Client: The target is the protein TolA.

Target sequence: MKRKAAAEAKRKAEAKRKAAAEAKRKAEAKRKAEAAAQVAREQELQAQLAAEQNSRQLDRYTIAIRQQIERSWLRPPNTGEGLACVVRVRLLPGGEVMPGSVRVLRSSGNGAFDRSVESAVYKASPLPVPSGGLFESFRDLRLEFEPEG

Starting minibinder: EKKKKEKGSYSSEELLIYQQLRRAQRAHNRKVRKLNKKFKKKMKKIIKKGGPKSKKEMEKLEKEFYKEYRKLQKEHKKKKKKLLKKLRKVRRR

Structure prediction before any mutation:
Amino acid sequence: MKRKAAAEAKRKAEAKRKAAAEAKRKAEAKRKAEAAAQVAREQELQAQLAAEQNSRQLDRYTIAIRQQIERSWLRPPNTGEGLACVVRVRLLPGGEVMPGSVRVLRSSGNGAFDRSVESAVYKASPLPVPSGGLFESFRDLRLEFEPEG
Amino acid sequence: EKKKKEKGSYSSEELLIYQQLRRAQRAHNRKVRKLNKKFKKKMKKIIKKGGPKSKKEMEKLEKEFYKEYRKLQKEHKKKKKKLLKKLRKVRRR
Repeated sequence: MKRKAAAEAKRKAEAKRKAAAEAKRKAEAKRKAEAAAQVAREQELQAQLAAEQNSRQLDRYTIAIRQQIERSWLRPPNTGEGLACVVRVRLLPGGEVMPGSVRVLRSSGNGAFDRSVESAVYKASPLPVPSGGLFESFRDLRLEFEPEG
Repeated sequence: EKKKKEKGSYSSEELLIYQQLRRAQRAHNRKVRKLNKKFKKKMKKIIKKGGPKSKKEMEKLEKEFYKEYRKLQKEHKKKKKKLLKKLRKVRRR
């Protein structure tokens, strides 16, 4: 009678320790998974905020570039309601216009107008550009210039 | 003893790291300016000389320039990342 009761108590104690160890492992695995999920959510939020900041900077610099060129632009007379001129402009880091890089991709149909745009771009150099990795968005620009009615 | 977070002030370690960041940025800017100067000189020579192959020569020089510029950017990014990692460790104390 005593030997049977001791053996049963030993088996019961071992089963209880096994169950507790398994529960501890499952709880730890759950906590690790929850922590990893929280880190991932935080990383995604930081990426979204960084992308919004970059987009705002791209817009600000694009506006500043156009305004600076327009301030240097002497429009020829009688260009009226012609087609828009599209120019390609390549920039060095820091915003200097690369020598010889301004090309007319689409003519306005008026050579004097097209040449005035090209001159304005060179005259406006250096253009305002961001530093670092964001500069890559501004090293090769396509700018459109419309005749003023 | 717990290190107090002081609002609006920097420890001497933080100040040193900010100084290192500024110096790294200035050194990088100097390298870029030197690279720009060399490129402009070579490009102006190609334009002045002209000829039927000048357009291809200009394109080749531009590719070489940006290859070198990306190397400089990569080196600066690595140095800046190392310093920013140090700064985060100091601020956590």

Consultant: Every structure and every effect on binding here is computed, not measured.

Client: The first mutant of the binder carries p.Phe39Trp and p.Glu62Lys. Phe39, on helix 2, touches target Leu92 and Met98. Glu62, on helix 3, touches that methionine too and forms a salt bridge with target Arg90. What happens?

Consultant: The pair is predicted to be very harmful, and the binder cannot be placed reliably. Lysine probably repels target Arg90, though the bulkier tryptophan may also interfere.

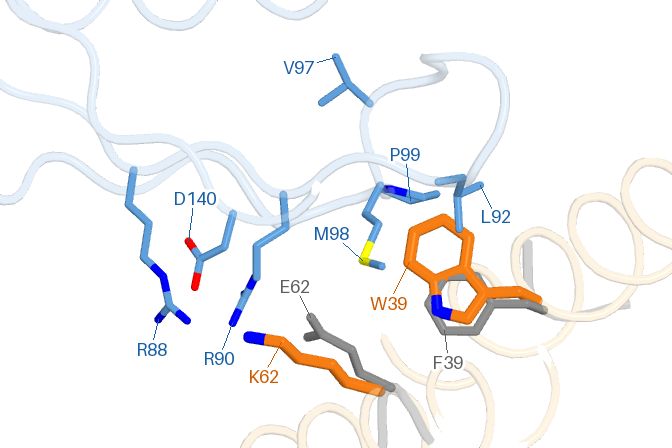
Substitutions p.Phe39Trp and p.Glu62Lys are overlaid on the parent's pose, with old side chains gray, new ones orange, and target residues including Arg90, Leu92 and Met98 blue. These views use one predicted model apiece and draw its polar contacts as dashes; the discussion ignores those that don't recur across predictions.

Client: What about p.Glu62Ala with p.Tyr66Lys? Tyr66, on helix 3, hydrogen-bonds to the backbone of target Leu91 and touches target Met98 and Arg139.

Consultant: A large predicted loss, with no dependable binding geometry. Alanine cannot make the salt bridge, and lysine replaces an aromatic ring with positive charge near target Arg139. Either could be responsible.

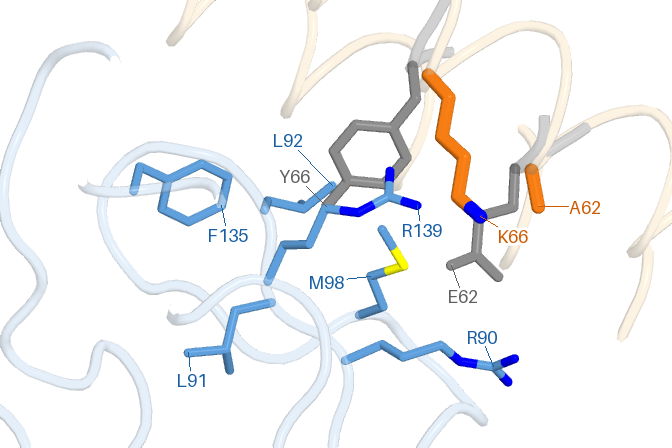
Substitutions p.Glu62Ala and p.Tyr66Lys are overlaid on the parent's pose near target Arg90, Met98 and Arg139.

Client: And p.Phe39Leu with p.Tyr66Gly, replacing both rings that meet target Met98?

Consultant: They are expected to reduce affinity sharply, and the new contacts are uncertain. Both shrink the nonpolar surface available for packing, and glycine may also loosen helix 3.

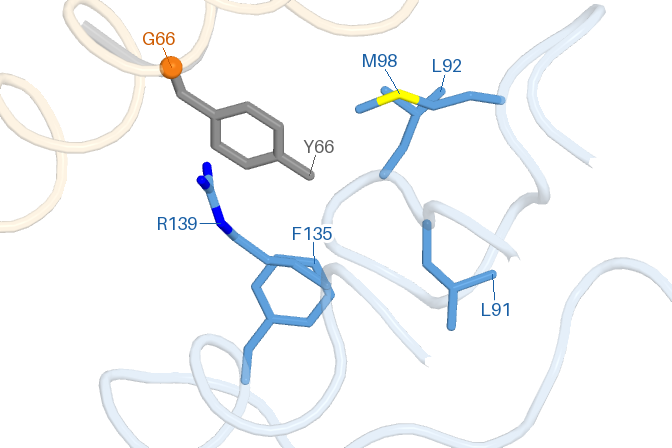
Substitution p.Tyr66Gly is overlaid on the parent's pose near target Leu91, Met98 and Arg139.

Client: Next are p.Phe39Asn, beside target Leu92, and p.Glu62Arg, opposite target Arg90.

Consultant: This mutant is predicted to be severely damaging, so the starting design remains the parent. No convincing complex emerges. Plausibly, polar asparagine suits the hydrophobic patch poorly while the two arginines repel.

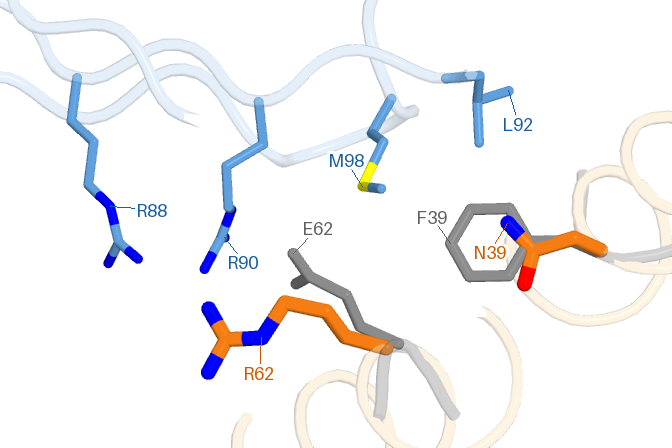
Substitutions p.Phe39Asn and p.Glu62Arg are overlaid on the parent's pose near target Arg90, Leu92 and Met98.

Client: How does p.Phe65Tyr fare? Phe65, on helix 3, rests against target Leu92 and Pro93.

Consultant: It is predicted to be helpful, and this mutant becomes the parent. Tyr65 keeps both contacts. Elsewhere, binder Lys40 leaves target Leu92, binder Tyr66 loses its hydrogen bond, and binder Arg70 no longer sits near target Arg139. Less charge repulsion might contribute, but the contacts show no direct role for the added hydroxyl.

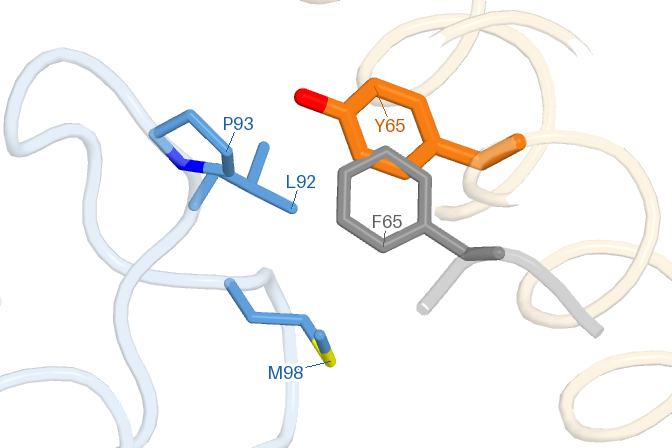
Substitution p.Phe65Tyr appears with target Leu92, Pro93 and Met98.

Client: What of p.Val32Ile with p.Ile47Gln? On helix 2, Val32 touches target Pro93 and Ile47 touches target Pro99.

Consultant: The predicted loss is large, and the binder's placement is unreliable. Isoleucine might crowd one proline while glutamine offers the other a less hydrophobic partner.

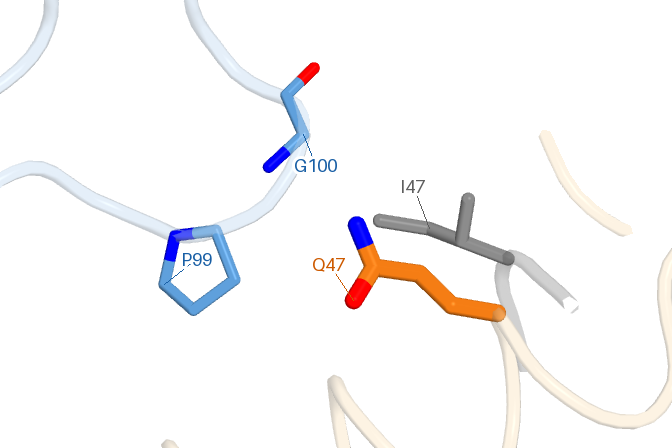
Substitution p.Ile47Gln appears with target Pro99 and Gly100.

Client: Consider p.Lys40Leu with p.Tyr65Glu. Lys40, on helix 2, forms a salt bridge with target Glu96 and touches target Pro99; Tyr65 covers target Leu92 and Pro93.

Consultant: Together they are predicted to be very harmful, leaving no trustworthy interface. A charge against those nonpolar residues is a likely cause, but the two effects cannot be separated.

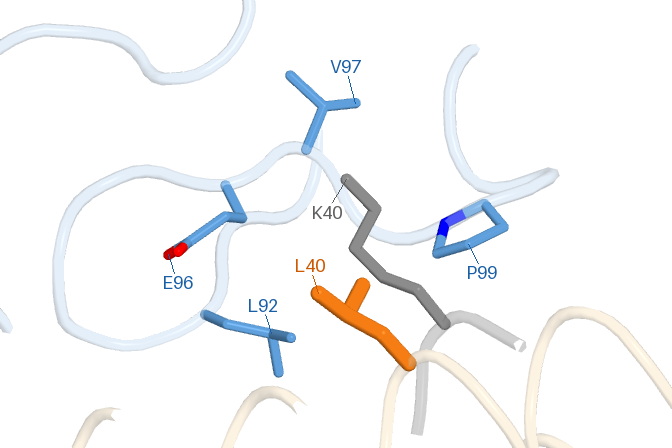
Substitution p.Lys40Leu appears with target Leu92, Glu96 and Pro99.

Client: And p.Asn36Gln with p.Lys44Glu, both on helix 2? Asn36 touches target Leu92 and hydrogen-bonds to the backbone of target Pro93, while Lys44 lies against target Pro99.

Consultant: These are expected to reduce affinity greatly, and the bound arrangement is unclear. Glutamine may be too long for that hydrogen bond, and the charge reversal could also matter.

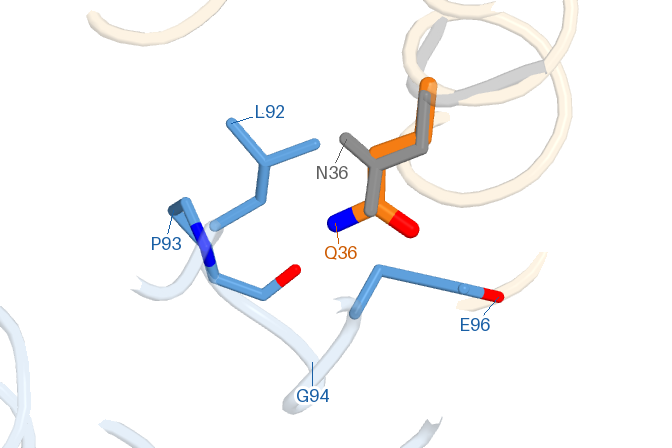
Substitution p.Asn36Gln is overlaid on the parent's pose near target Leu92, Pro93 and Glu96.

Client: What does p.Lys40His do alone, given the lysine's contacts with target Glu96 and Pro99?

Consultant: It is predicted to be highly damaging, with no credible placement. Histidine is shorter and mostly uncharged, so it may give up the salt bridge without fitting its polar ring well enough to compensate.

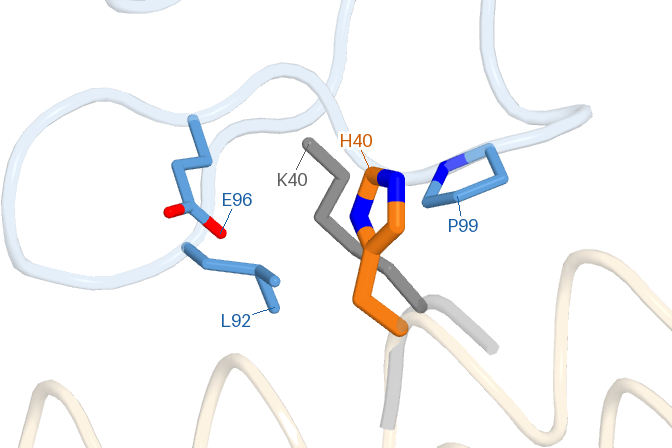
Substitution p.Lys40His appears with target Leu92, Glu96 and Pro99.

Client: And p.Ile47Gln by itself, where isoleucine meets target Pro99?

Consultant: A predicted loss. Gln47 still touches the proline and adds a hydrogen bond to its backbone, so nonpolar contact seems worth more here than that bond. The loss is milder than with p.Val32Ile present, suggesting that substitution adds to the harm in the pair.

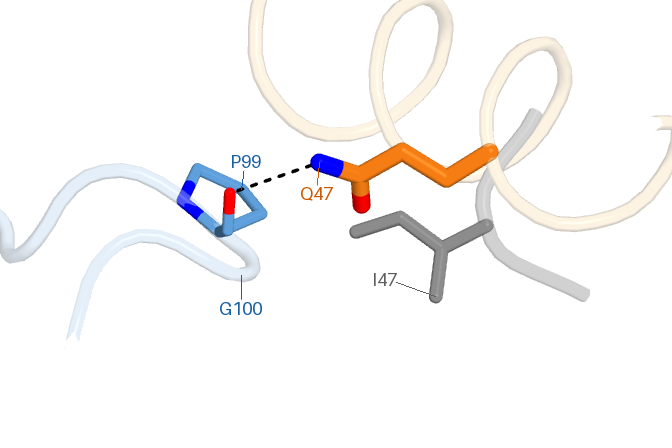
Substitution p.Ile47Gln is shown beside target Pro99 and Gly100.

Client: What about p.Phe39Trp with p.Met43Pro? Phe39 contacts target Leu92 and Met98, and Met43, a helical turn along, contacts target Pro99.

Consultant: The combination is predicted to be very harmful, and its contacts cannot be trusted. Proline lacks the backbone hydrogen a helix needs and probably distorts helix 2; tryptophan may also be too large.

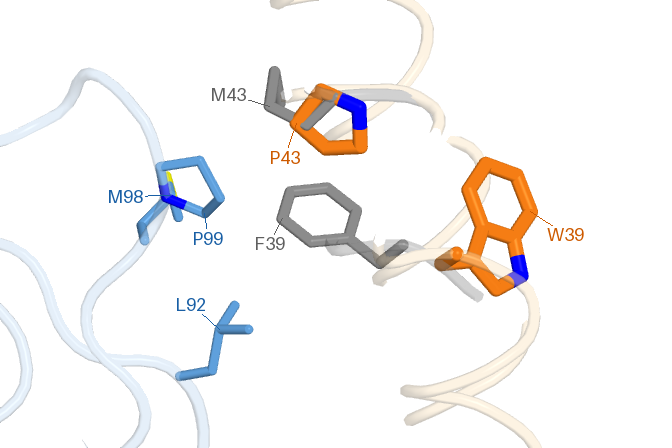
Substitutions p.Phe39Trp and p.Met43Pro are overlaid on the parent's pose near target Leu92, Met98 and Pro99.

Client: Next come p.Leu21Met and p.Tyr66Trp. Leu21, on helix 2, has no consistent target contact, and Tyr66 now touches target Pro93 and Arg139.

Consultant: They are expected to enhance affinity, and both pass into the parent. Trp66 keeps the same partners, and binder Lys40 regains target Leu92. The broader ring may pack more fully, although a contribution from Met21, still off the interface, cannot be excluded.

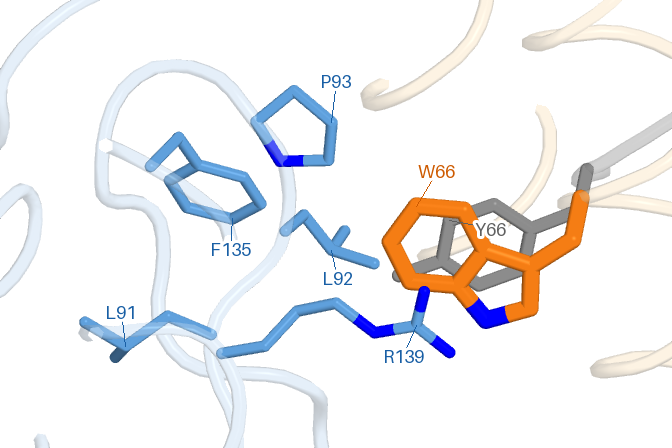
Substitution p.Tyr66Trp appears with target Pro93, Phe135 and Arg139.

Client: How about p.Asn36Tyr with p.Tyr65Ala? Both existing residues engage target Leu92 and Pro93.

Consultant: A large predicted loss, without a well-defined complex. Tyrosine probably cannot reproduce asparagine's compact hydrogen bond, and alanine would leave a gap where the ring sits.

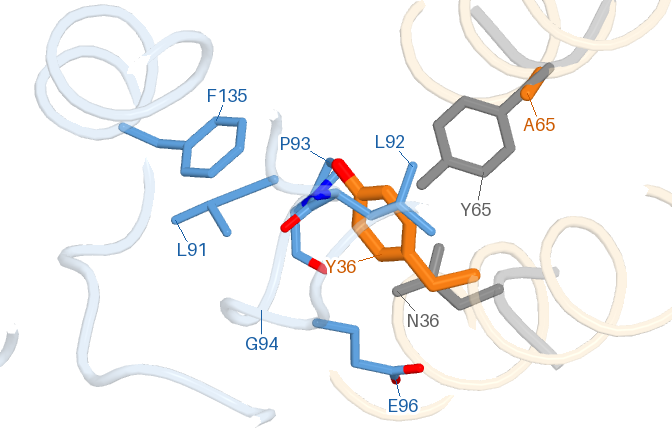
Substitutions p.Asn36Tyr and p.Tyr65Ala are overlaid on the parent's pose near target Leu92 and Pro93.

Client: And p.Asn36Met with p.Glu62Asn, at the hydrogen bond to target Pro93 and the salt bridge to target Arg90?

Consultant: This pair is predicted to be severely damaging. The geometry is uncertain, but methionine's side chain cannot donate the hydrogen bond and asparagine lacks the charge, so both polar anchors are probably lost.

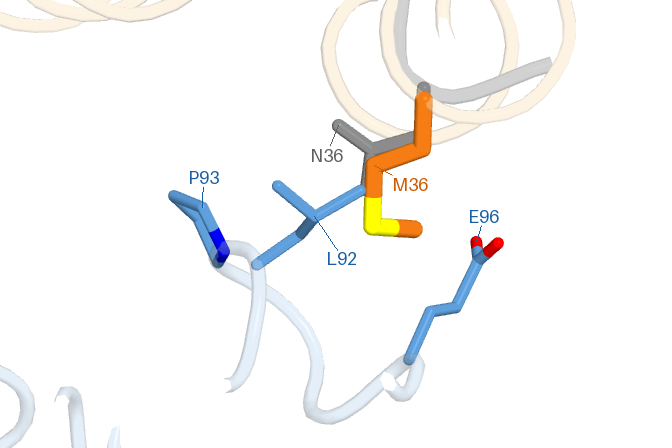
Substitution p.Asn36Met is overlaid on the parent's pose near target Leu92, Pro93 and Glu96.

Client: What follows from p.Glu1Asp with p.Lys40Ile? Glu1, in the terminal loop, has no stable target partner. Lys40 touches target Leu92 and Pro99 and pairs with target Glu96.

Consultant: The mutant is predicted to be advantageous and becomes the parent. Ile40 touches all three without the salt bridge, while Asp1 stays off the interface. Isoleucine is the likelier contributor, though it is not tested alone. Its branched, nonpolar side chain may repay the lost charge pair in a way histidine cannot.

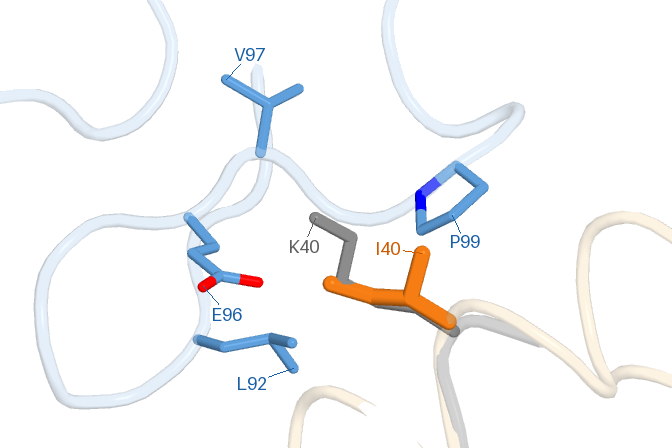
Substitution p.Lys40Ile appears with target Leu92, Glu96 and Pro99.

Client: What about p.Leu72Ile with p.Lys77Met? Neither helix 3 residue regularly meets the target.

Consultant: They are predicted to be tolerated, with no clear gain, so the parent stays. Neither new side chain engages the target. Binder Val32 picks up a contact with target Pro93, apparently to little effect.

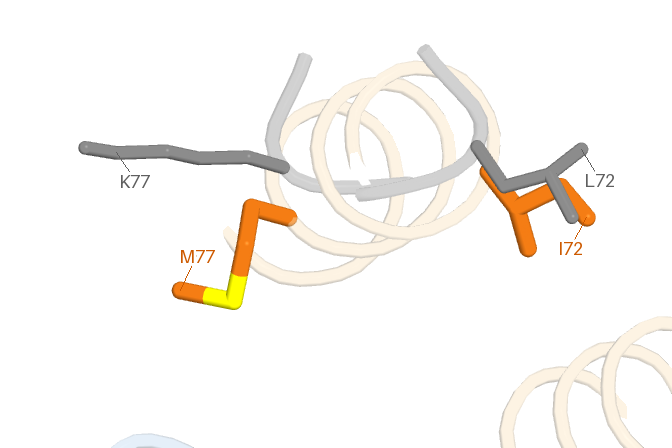
Substitutions p.Leu72Ile and p.Lys77Met appear with no target residue close enough to draw.

Client: And p.Lys77Met alone, at that same noncontacting position?

Consultant: It is predicted to be harmless but no improvement, and is not kept. Methionine makes no lasting target contact either, which probably explains why.

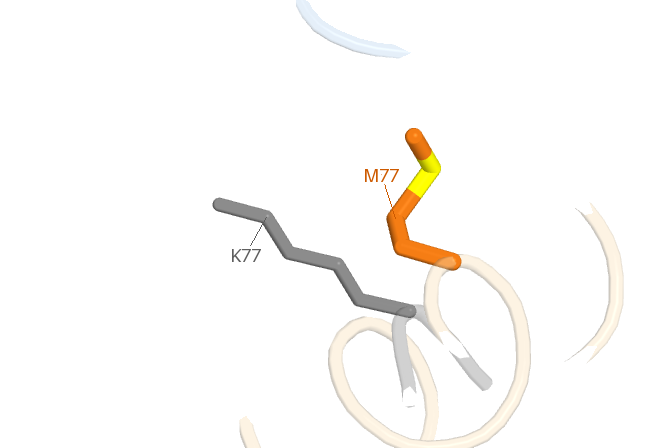
Substitution p.Lys77Met appears with no target residue in drawing range.

Client: What if p.Glu57Gln accompanies p.Lys77Met? Glu57 is also on helix 3 and outside the interface.

Consultant: Predicted affinity is about the same, and the parent is unchanged. Both new residues remain clear of the target, so these two charges seem dispensable.

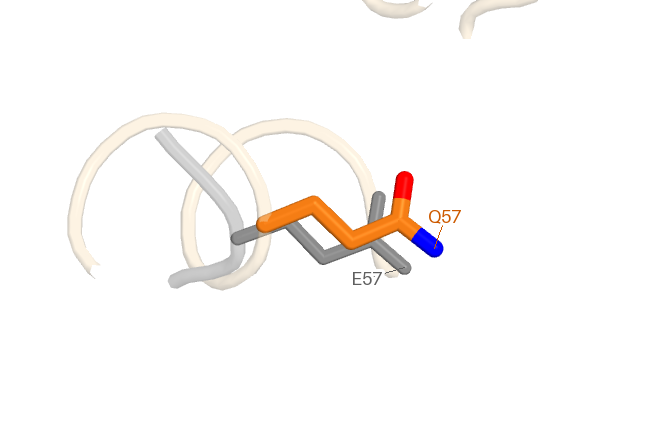
Substitution p.Glu57Gln appears with no target residue near enough to show.

Client: Which design is best overall?

Consultant: The one carrying p.Glu1Asp, p.Leu21Met, p.Lys40Ile, p.Phe65Tyr and p.Tyr66Trp. It shows a large predicted gain over the start, with a confidently modelled interface.

Final sequence: DKKKKEKGSYSSEELLIYQQMRRAQRAHNRKVRKLNKKFIKKMKKIIKKGGPKSKKEMEKLEKEYWKEYRKLQKEHKKKKKKLLKKLRKVRRR

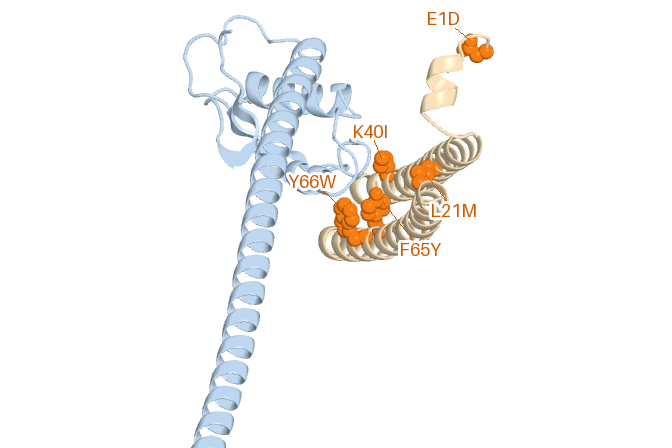
The whole final complex shows the target pale blue, the binder pale orange, and side chains that differ from the start as orange spheres.

Client: So what does this target want from a binder?

Consultant: The predictions favor two helices covering the target's nonpolar loop residues Leu92, Pro93, Met98 and Pro99. On binder helix 2, that means hydrophobic Phe39, Ile40, Met43 and Ile47, with Lys44 alongside. On helix 3, it means aromatic Tyr65, Trp66 and Tyr69 around target Pro93.

They also favor keeping two polar anchors: binder Asn36 for the backbone of target Pro93, and acidic binder Glu62 for target Arg90. The case for binder positions 36, 39, 43, 44 and 62 is less certain, since none is changed alone.

They argue against positive charge facing target Arg90, small or charged replacements for the binder's rings at 65 and 66, histidine at 40, glutamine at 47, and proline or glycine within the contacting helices. At binder positions 40 and 47, a well-fitting nonpolar side chain appears to count for more than a salt bridge or an extra hydrogen bond.